Nanobody substitutions against a Trichomonas vaginalis protein

The target is the MD-2-related lipid-recognition domain-containing protein of Trichomonas vaginalis.

Target sequence: MFSFLLFLTAAEGGEQFVKTQYKQCPGQTKQYFQIKKFEIYHPLDTRGMNLVIQLIAELNHKVQEPYLEVQLINSRIPFQRLLDPLCRPGILICPASFSQVVYGVQIPVPPTLPVGNYNIRLIFRERNDRLACYEAPINVKDLDIEKLHREEYDKWERQELEALHDESEDVE

Starting nanobody, numbered sequentially along the chain: EVQLVESGGGQVETGGSLRLSCQASGSTSGININAWFRQRPGKEREFVATIVKTDNYTTYGSSVKGRFTISRDNAKSTVYLQMNSLKPEDTAVYYCYALAGSVQSWGQGTQVTVSS

In silico complex, binder last:
Amino acid sequence: MFSFLLFLTAAEGGEQFVKTQYKQCPGQTKQYFQIKKFEIYHPLDTRGMNLVIQLIAELNHKVQEPYLEVQLINSRIPFQRLLDPLCRPGILICPASFSQVVYGVQIPVPPTLPVGNYNIRLIFRERNDRLACYEAPINVKDLDIEKLHREEYDKWERQELEALHDESEDVE
Amino acid sequence: EVQLVESGGGQVETGGSLRLSCQASGSTSGININAWFRQRPGKEREFVATIVKTDNYTTYGSSVKGRFTISRDNAKSTVYLQMNSLKPEDTAVYYCYALAGSVQSWGQGTQVTVSS
Repeated sequence: MFSFLLFLTAAEGGEQFVKTQYKQCPGQTKQYFQIKKFEIYHPLDTRGMNLVIQLIAELNHKVQEPYLEVQLINSRIPFQRLLDPLCRPGILICPASFSQVVYGVQIPVPPTLPVGNYNIRLIFRERNDRLACYEAPINVKDLDIEKLHREEYDKWERQELEALHDESEDVE
Repeated sequence: EVQLVESGGGQVETGGSLRLSCQASGSTSGININAWFRQRPGKEREFVATIVKTDNYTTYGSSVKGRFTISRDNAKSTVYLQMNSLKPEDTAVYYCYALAGSVQSWGQGTQVTVSS
């Protein structure tokens, strides 16, 4: 825990969201929520850290009390699962129809999660109905978070040094 | 934490224009999504517009699309809402919103009043 906090402090200066490829889940018929923006924070998606997900979706049907199920899943089983009500200020005022949804959540990545390919699955639900379902790939690797932090720090440092050079060029 | 302060509210005639500003301070580098919400008299707070920092993607509530434009100035940490062709139905308290990771921040709100 303590060492992760030190790395997070160094990485926070390089935080960013990356547009992710996503698709509708196989077999999904209803599309009451249509995702317009789906971003995952990748430098922090290593084991033992929180994966940050942000999305914007359009609601195009009347709903009463929808919630979102977020899964970290391979082809067979979920390794992490979160249920989150959507009827909250800044997300959705319920009952609702024809609205925009702005949503952010953290989902923990288990420290023992095997290296490999996974999906983040987003299932919009109301009672027993699946109102929409989307999934996006994520790759869990061993070697990369310290390297990414180093590379982002080196980029930041180079940019600061270049800014200082630009200021000195005006002396002549 | 992020602090948000709205400005630019006031009274304007139907058909007029007004520009709202939202100044962000504190830990602003983590903000990726900014938005405006509003609360009309006797109604619940509703979505107005949003802008995404990574690619400037924007979207609007159906009642304001084509009339309102959200924008941001990253150097000033400021988000704007340009409101054109204002109607009495646009009378509301307008709230600035920021989403950093999973954490929401709200401004205190600014009153917009559109007279007929």

Every structure and binding outcome here is a prediction from a modelled interface, not a measurement.

The binder's I33, in CDR1, rests against target Q54, I56 and V102, while its G101, in CDR3, makes a backbone hydrogen bond to target Q54. Is there reason to worry that I33V+G101S might wreck binding? Yes, binding is predicted to worsen greatly, and the candidate has no reliable pose. Valine may leave a gap, or serine may disturb a backbone shape that glycine allows, but the two effects cannot be separated.

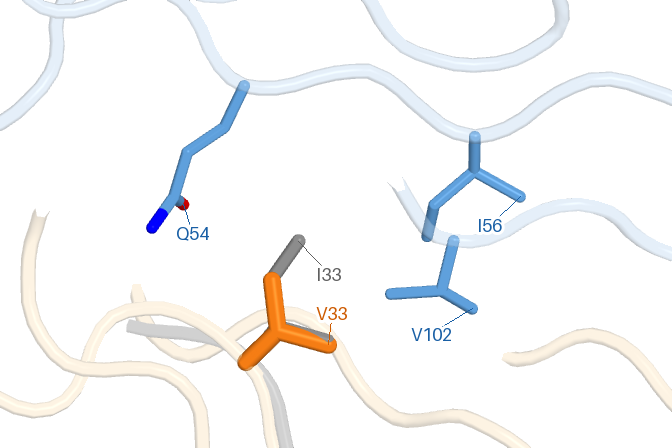
I33V laid onto the earlier pose, with the old side chain gray, the new one orange, and target Q54, I56 and V102 blue. Throughout, dashed lines are the polar contacts of just the one model drawn; the description keeps to bonds found in a majority of the models.

The binder's S102, in CDR3, lies against target G104 and V105. Does S102A weaken the interaction? No, the predicted interaction tightens, and this candidate becomes the running best. Alanine keeps the contact with V105. A small nonpolar side chain probably suits this stretch of strand better than a hydroxyl with no evident partner on the target.

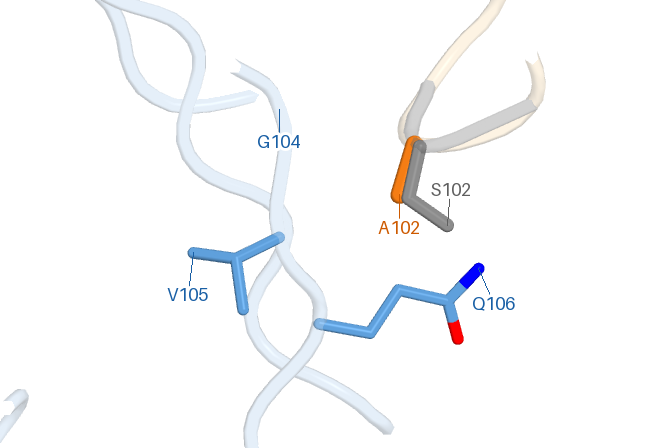
S102A beside target G104, V105 and Q106.

In CDR2, the binder's Y57 covers target K36, K37 and I56. Is binding preserved, improved or reduced following Y57G? It is predicted to be sharply reduced. Glycine makes no lasting contact, and binder Q104 also loses its hydrogen bond to the backbone of target P89. The ring likely matters because it covers the isoleucine and the hydrocarbon stems of the lysines.

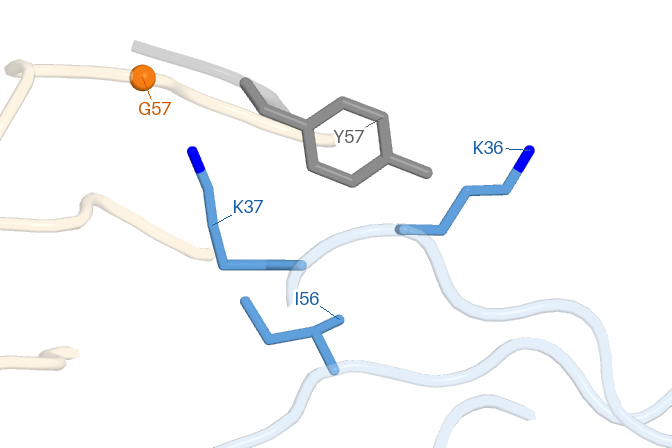
Y57G beside target K36, K37 and I56.

The running best still has I33 against target Q54, I56 and V102. Should I33R raise fears for binding? Yes, predicted binding falls steeply, and no dependable pose emerges. A long, charged arginine is probably hard to accommodate against this largely hydrophobic patch.

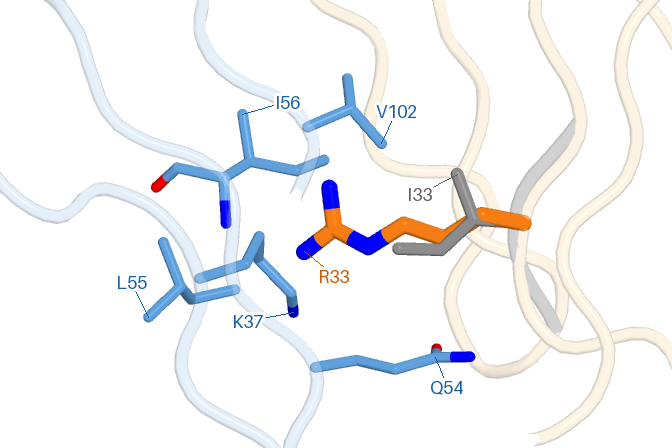
I33R laid onto the earlier pose, near target Q54, I56 and V102.

The binder's T54, in CDR2, touches target F17 and E39 and hydrogen bonds to the latter, while its Y57 lies over target K36, K37 and I56. Does T54P+Y57W weaken the interaction? Yes, the modelled interaction is far weaker, and the binder cannot be placed with confidence. Proline removes the hydroxyl and constrains the loop, and tryptophan needs more room than tyrosine. Either could be responsible.

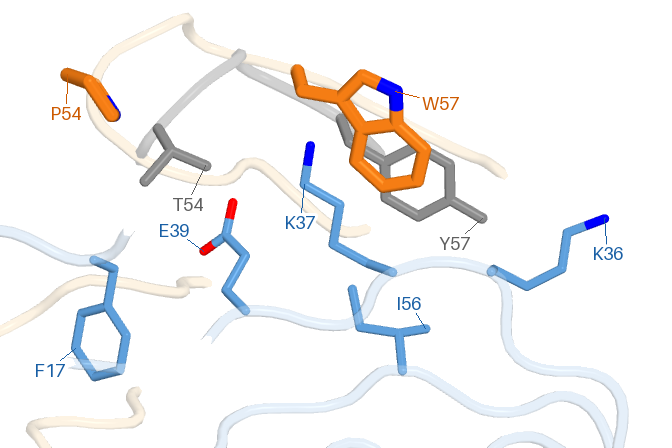
T54P+Y57W with target F17, K36, K37, E39 and I56.

The binder's A102 touches only target V105. Does A102L preserve, improve or reduce binding? It greatly reduces predicted binding. Leucine reaches target V52, G104, V105 and Q106, and hydrogen bonds appear elsewhere, but binder F37, F47 and Y57 lose contact with target G90, V102 and I56, respectively. The larger side chain may gain its local packing at the expense of the wider fit.

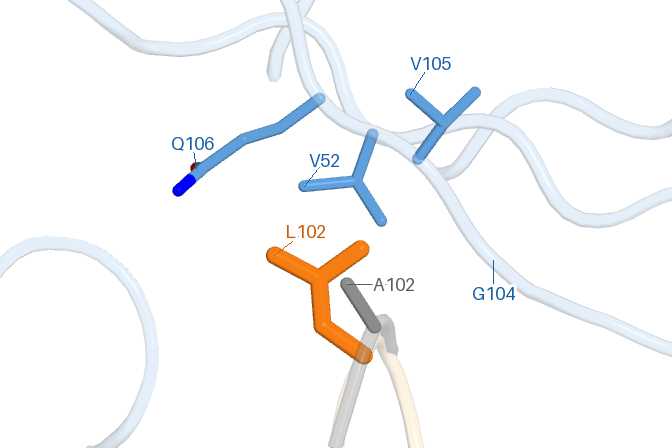
A102L among target V52, G104, V105 and Q106.

In CDR3, the binder's L99 leans on target Q54 and makes a backbone hydrogen bond to it. Is L99W a threat to binding? Yes, a large loss is predicted. With no trustworthy pose the cause is uncertain, but the broad, rigid indole may not fit where leucine meets the target's strands.

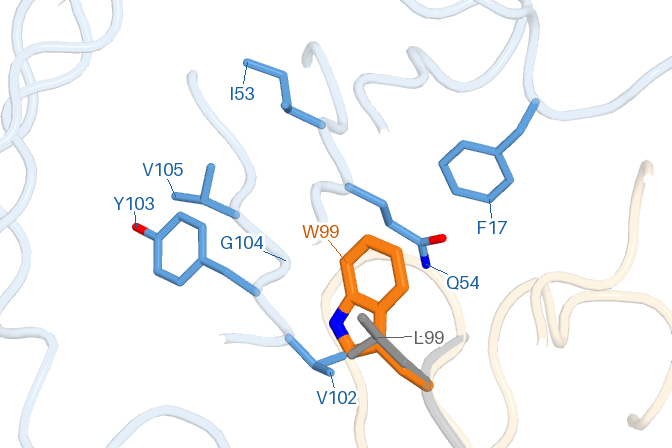
L99W laid onto the earlier pose, near target Q54, V102, Y103 and G104.

The binder's D55, in CDR2, forms a salt bridge with target K37 but sits near the like charge of target E39. Its Y97, in CDR3, contacts target V102. Does D55L+Y97K loosen the interaction? Yes, it is predicted to be much weaker, with no convincing pose. Leucine relieves the repulsion but gives up the salt bridge, and lysine brings a charge toward a hydrophobic valine. Either change, or both, may account for the loss.

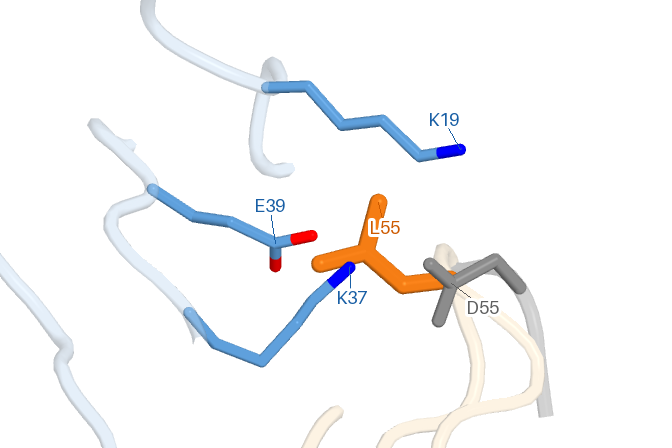
D55L laid onto the earlier pose, near target K19, K37 and E39.

The binder's Y57 still lies across target K36, K37 and I56. Is binding preserved, improved or reduced after Y57F? It is predicted to improve, and Y57F joins S102A in the running best. Phenylalanine touches the same residues, so the contacts alone do not explain the gain. Together with the glycine result, this suggests that the ring does the useful work and the hydroxyl is dispensable.

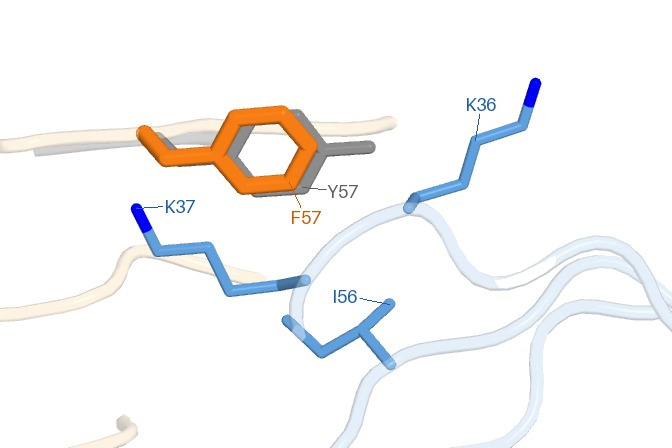
Y57F beside target K36, K37 and I56.

The binder's V52, in CDR2, sits against target K37. Is it worth worrying that V52D might ruin binding? Yes, computed binding is far worse, and the pose becomes uncertain. Aspartate next to lysine looks attractive, but valine probably serves as nonpolar packing for the lysine's stem. A new negative charge may also be repelled by binder D55 and target E39.

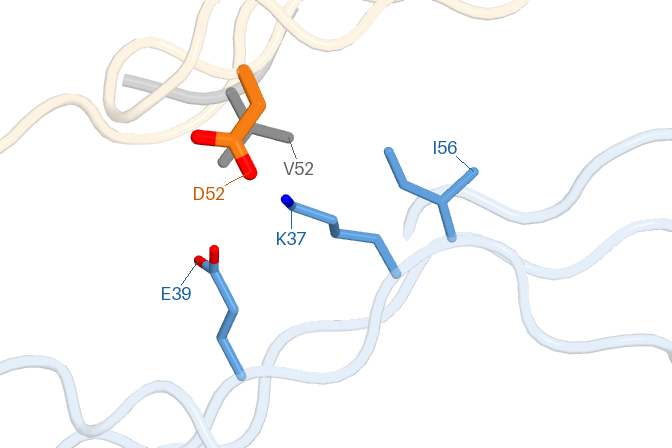
V52D near target K37, E39 and I56.

The binder's S29, in CDR1, only grazes target E12, and its G101 bonds to target Q54 through the backbone. Does S29R+G101F weaken the interaction? No, the predicted interaction strengthens, and both substitutions enter the running best. F101 settles against target F17, Y41 and V52, keeps the bond to Q54 and adds a backbone hydrogen bond to target Q106. Target Q54 gains a backbone bond from binder A102 while losing its contacts with binder N32 and I33. Since R29 merely brushes target E15, the ring on its hydrophobic patch is the likelier contributor, though neither substitution is tested alone.

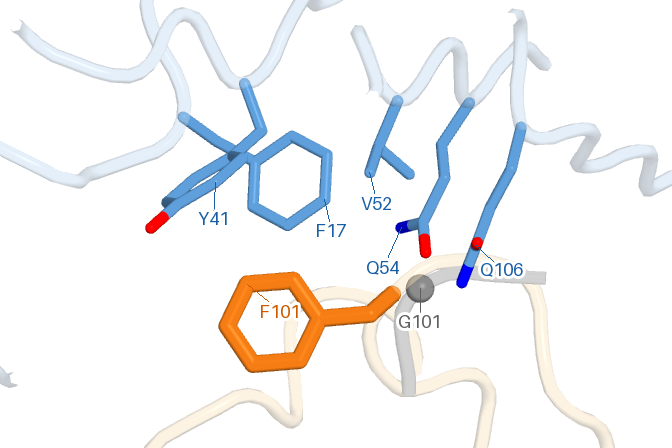
G101F with target F17, Y41, V52, Q54 and Q106.

The binder's A102 now touches target G104 and V105, besides its backbone bond to target Q54. Does A102W leave binding preserved, improved or reduced? Predicted binding is reduced. Tryptophan adds contacts with target V52 and Q106, but binder F101 loses its backbone bond to Q106, and binder T59 no longer rests against target Q100. As with leucine, bulk here seems to disturb other parts of the interface.

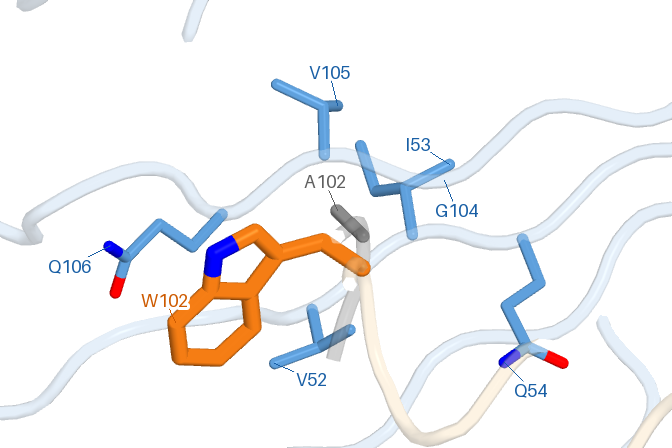
A102W among target V52, Q54, G104, V105 and Q106.

The binder's Y97 contacts target V102, and its L99 contacts target Q54. Could Y97E+L99R spoil binding? Yes, binding is expected to be much poorer. R99 touches target V102 and hydrogen bonds to the backbones of target G90 and V102, but E97 finds no stable partner, and binder Q104 loses its bond to target P89. The new bonds apparently cannot repay these losses, although the blame cannot be assigned to either substitution.

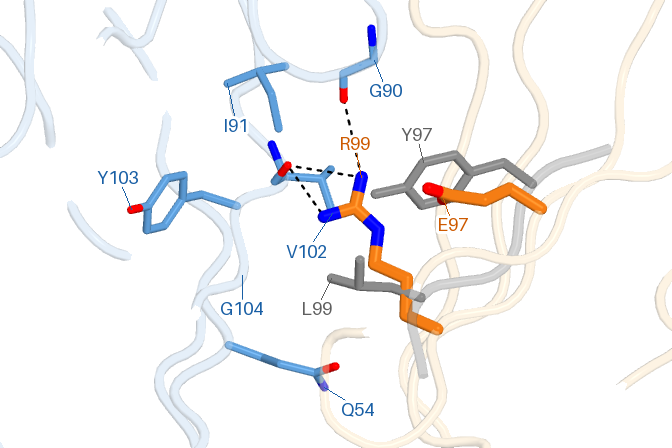
Y97E+L99R near target Q54, G90 and V102.

In CDR1, the binder's N32 touches target F17 and hydrogen bonds to target E39. Does N32Y weaken the interaction? No, the predicted interaction is essentially unaffected, and the running best keeps N32. Tyrosine gives up the hydrogen bond and lies against target Q16 and F17, so added packing may roughly offset the lost polar contact.

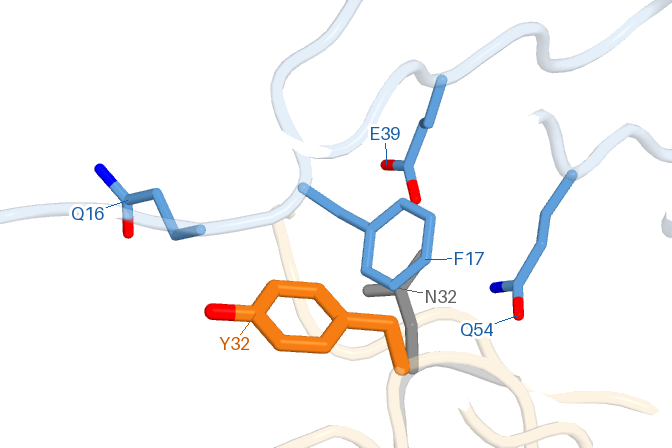
N32Y with target Q16, F17, E39 and Q54.

The binder's Q104, in CDR3, hydrogen bonds to the backbone of P89 in a target loop. Is binding preserved, improved or reduced following Q104Y? The prediction is a large reduction. Tyrosine meets target I91 and bonds to the backbone of target G104 instead, and the pose shifts. Although some contacts form elsewhere, binder T59 parts from target Q100 and binder F47 from target V102. Glutamine's link to the loop may help hold the nanobody in a favorable orientation.

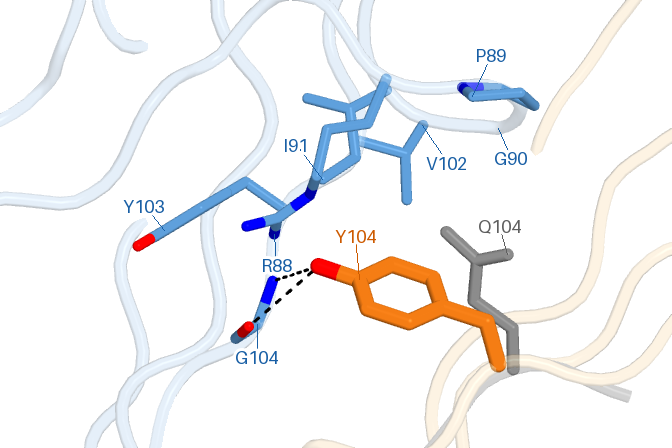
Q104Y near target P89, G90, I91 and G104.

The binder's N32 contacts target F17 and E39, and its F101 ring meets target F17, Y41 and V52. Is N32V+F101V cause for concern? Yes, binding is predicted to worsen. V32 only skims target Q54, while V101 keeps the backbone bonds but, of the ring's partners, reaches only V52. Binder I31 picks up target F17 and Y41, apparently without making up the difference. The missing ring and the lost hydrogen bond to E39 may both contribute.

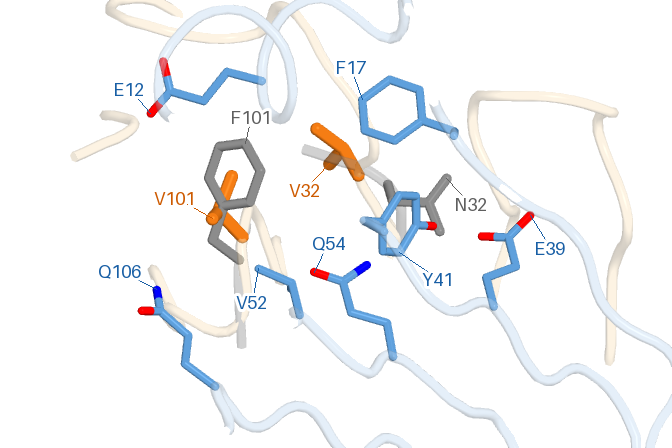
N32V+F101V with target F17, E39, Y41, V52, Q54 and Q106.

The running best retains A102, against target G104 and V105 and backbone-bonded to target Q54. Does A102R weaken the interaction? Yes, the modelled interaction weakens greatly. Arginine trades those contacts for packing and a hydrogen bond with target Q106. Binder F101 loses its own bond to Q106, and binder F47 and T59 lose packing against target V102 and Q100, respectively. Like leucine and tryptophan, arginine is probably too large to leave the surrounding fit intact.

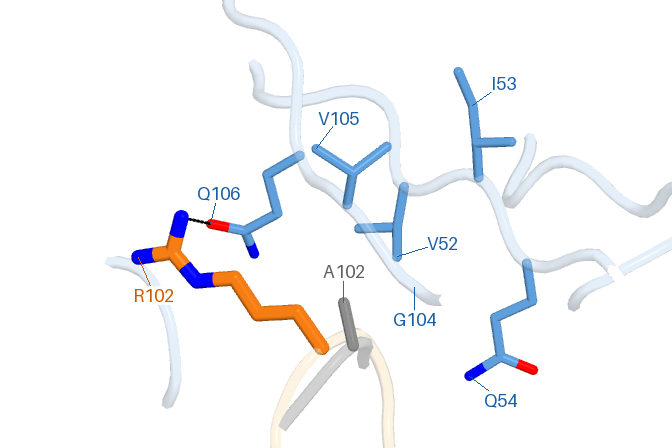
A102R among target V52, Q54, G104, V105 and Q106.

The best design overall carries S29R+Y57F+G101F+S102A. It is predicted to bind far better than the starting nanobody, and its interface is modelled with confidence.

Final sequence: EVQLVESGGGQVETGGSLRLSCQASGSTRGININAWFRQRPGKEREFVATIVKTDNFTTYGSSVKGRFTISRDNAKSTVYLQMNSLKPEDTAVYYCYALAFAVQSWGQGTQVTVSS

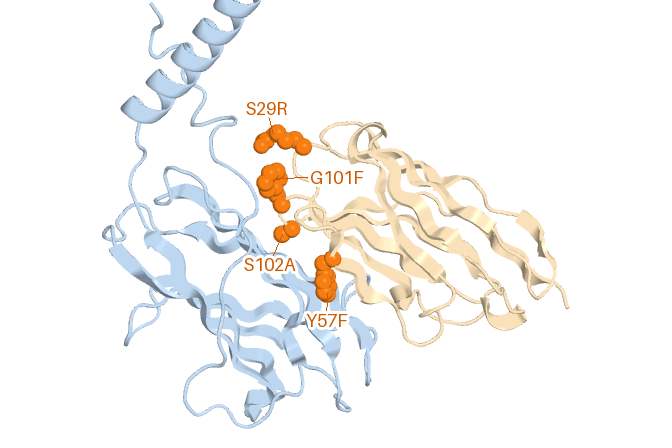
The whole final complex, with the target pale blue, the binder pale orange and the side chains of S29R+Y57F+G101F+S102A as orange spheres.

The predictions favor a binder that lays well-sized nonpolar side chains across the target's strands. Phenylalanine suits binder position 57, over target K36, K37 and I56, and appears to suit position 101, against target F17, Y41 and V52. Position 102 does best with a small alanine, and the backbone at 101 and 102 bonds to target Q54. Binder I33, V52, Y97 and L99 supply further packing that seems worth keeping.

Around this packing, the favored design keeps polar links from binder N32 and T54 to target E39, binder D55 to target K37, binder T59 to target Q100, and binder Q104 to the backbone of target P89, although position 32 also tolerates tyrosine. The predictions argue against bulk at binder positions 99, 102 and 104, removal of the ring at 57, and charges in place of hydrophobic packing, most clearly at 33 and 52. They do not reward extra local contacts that cost the binder its fit elsewhere.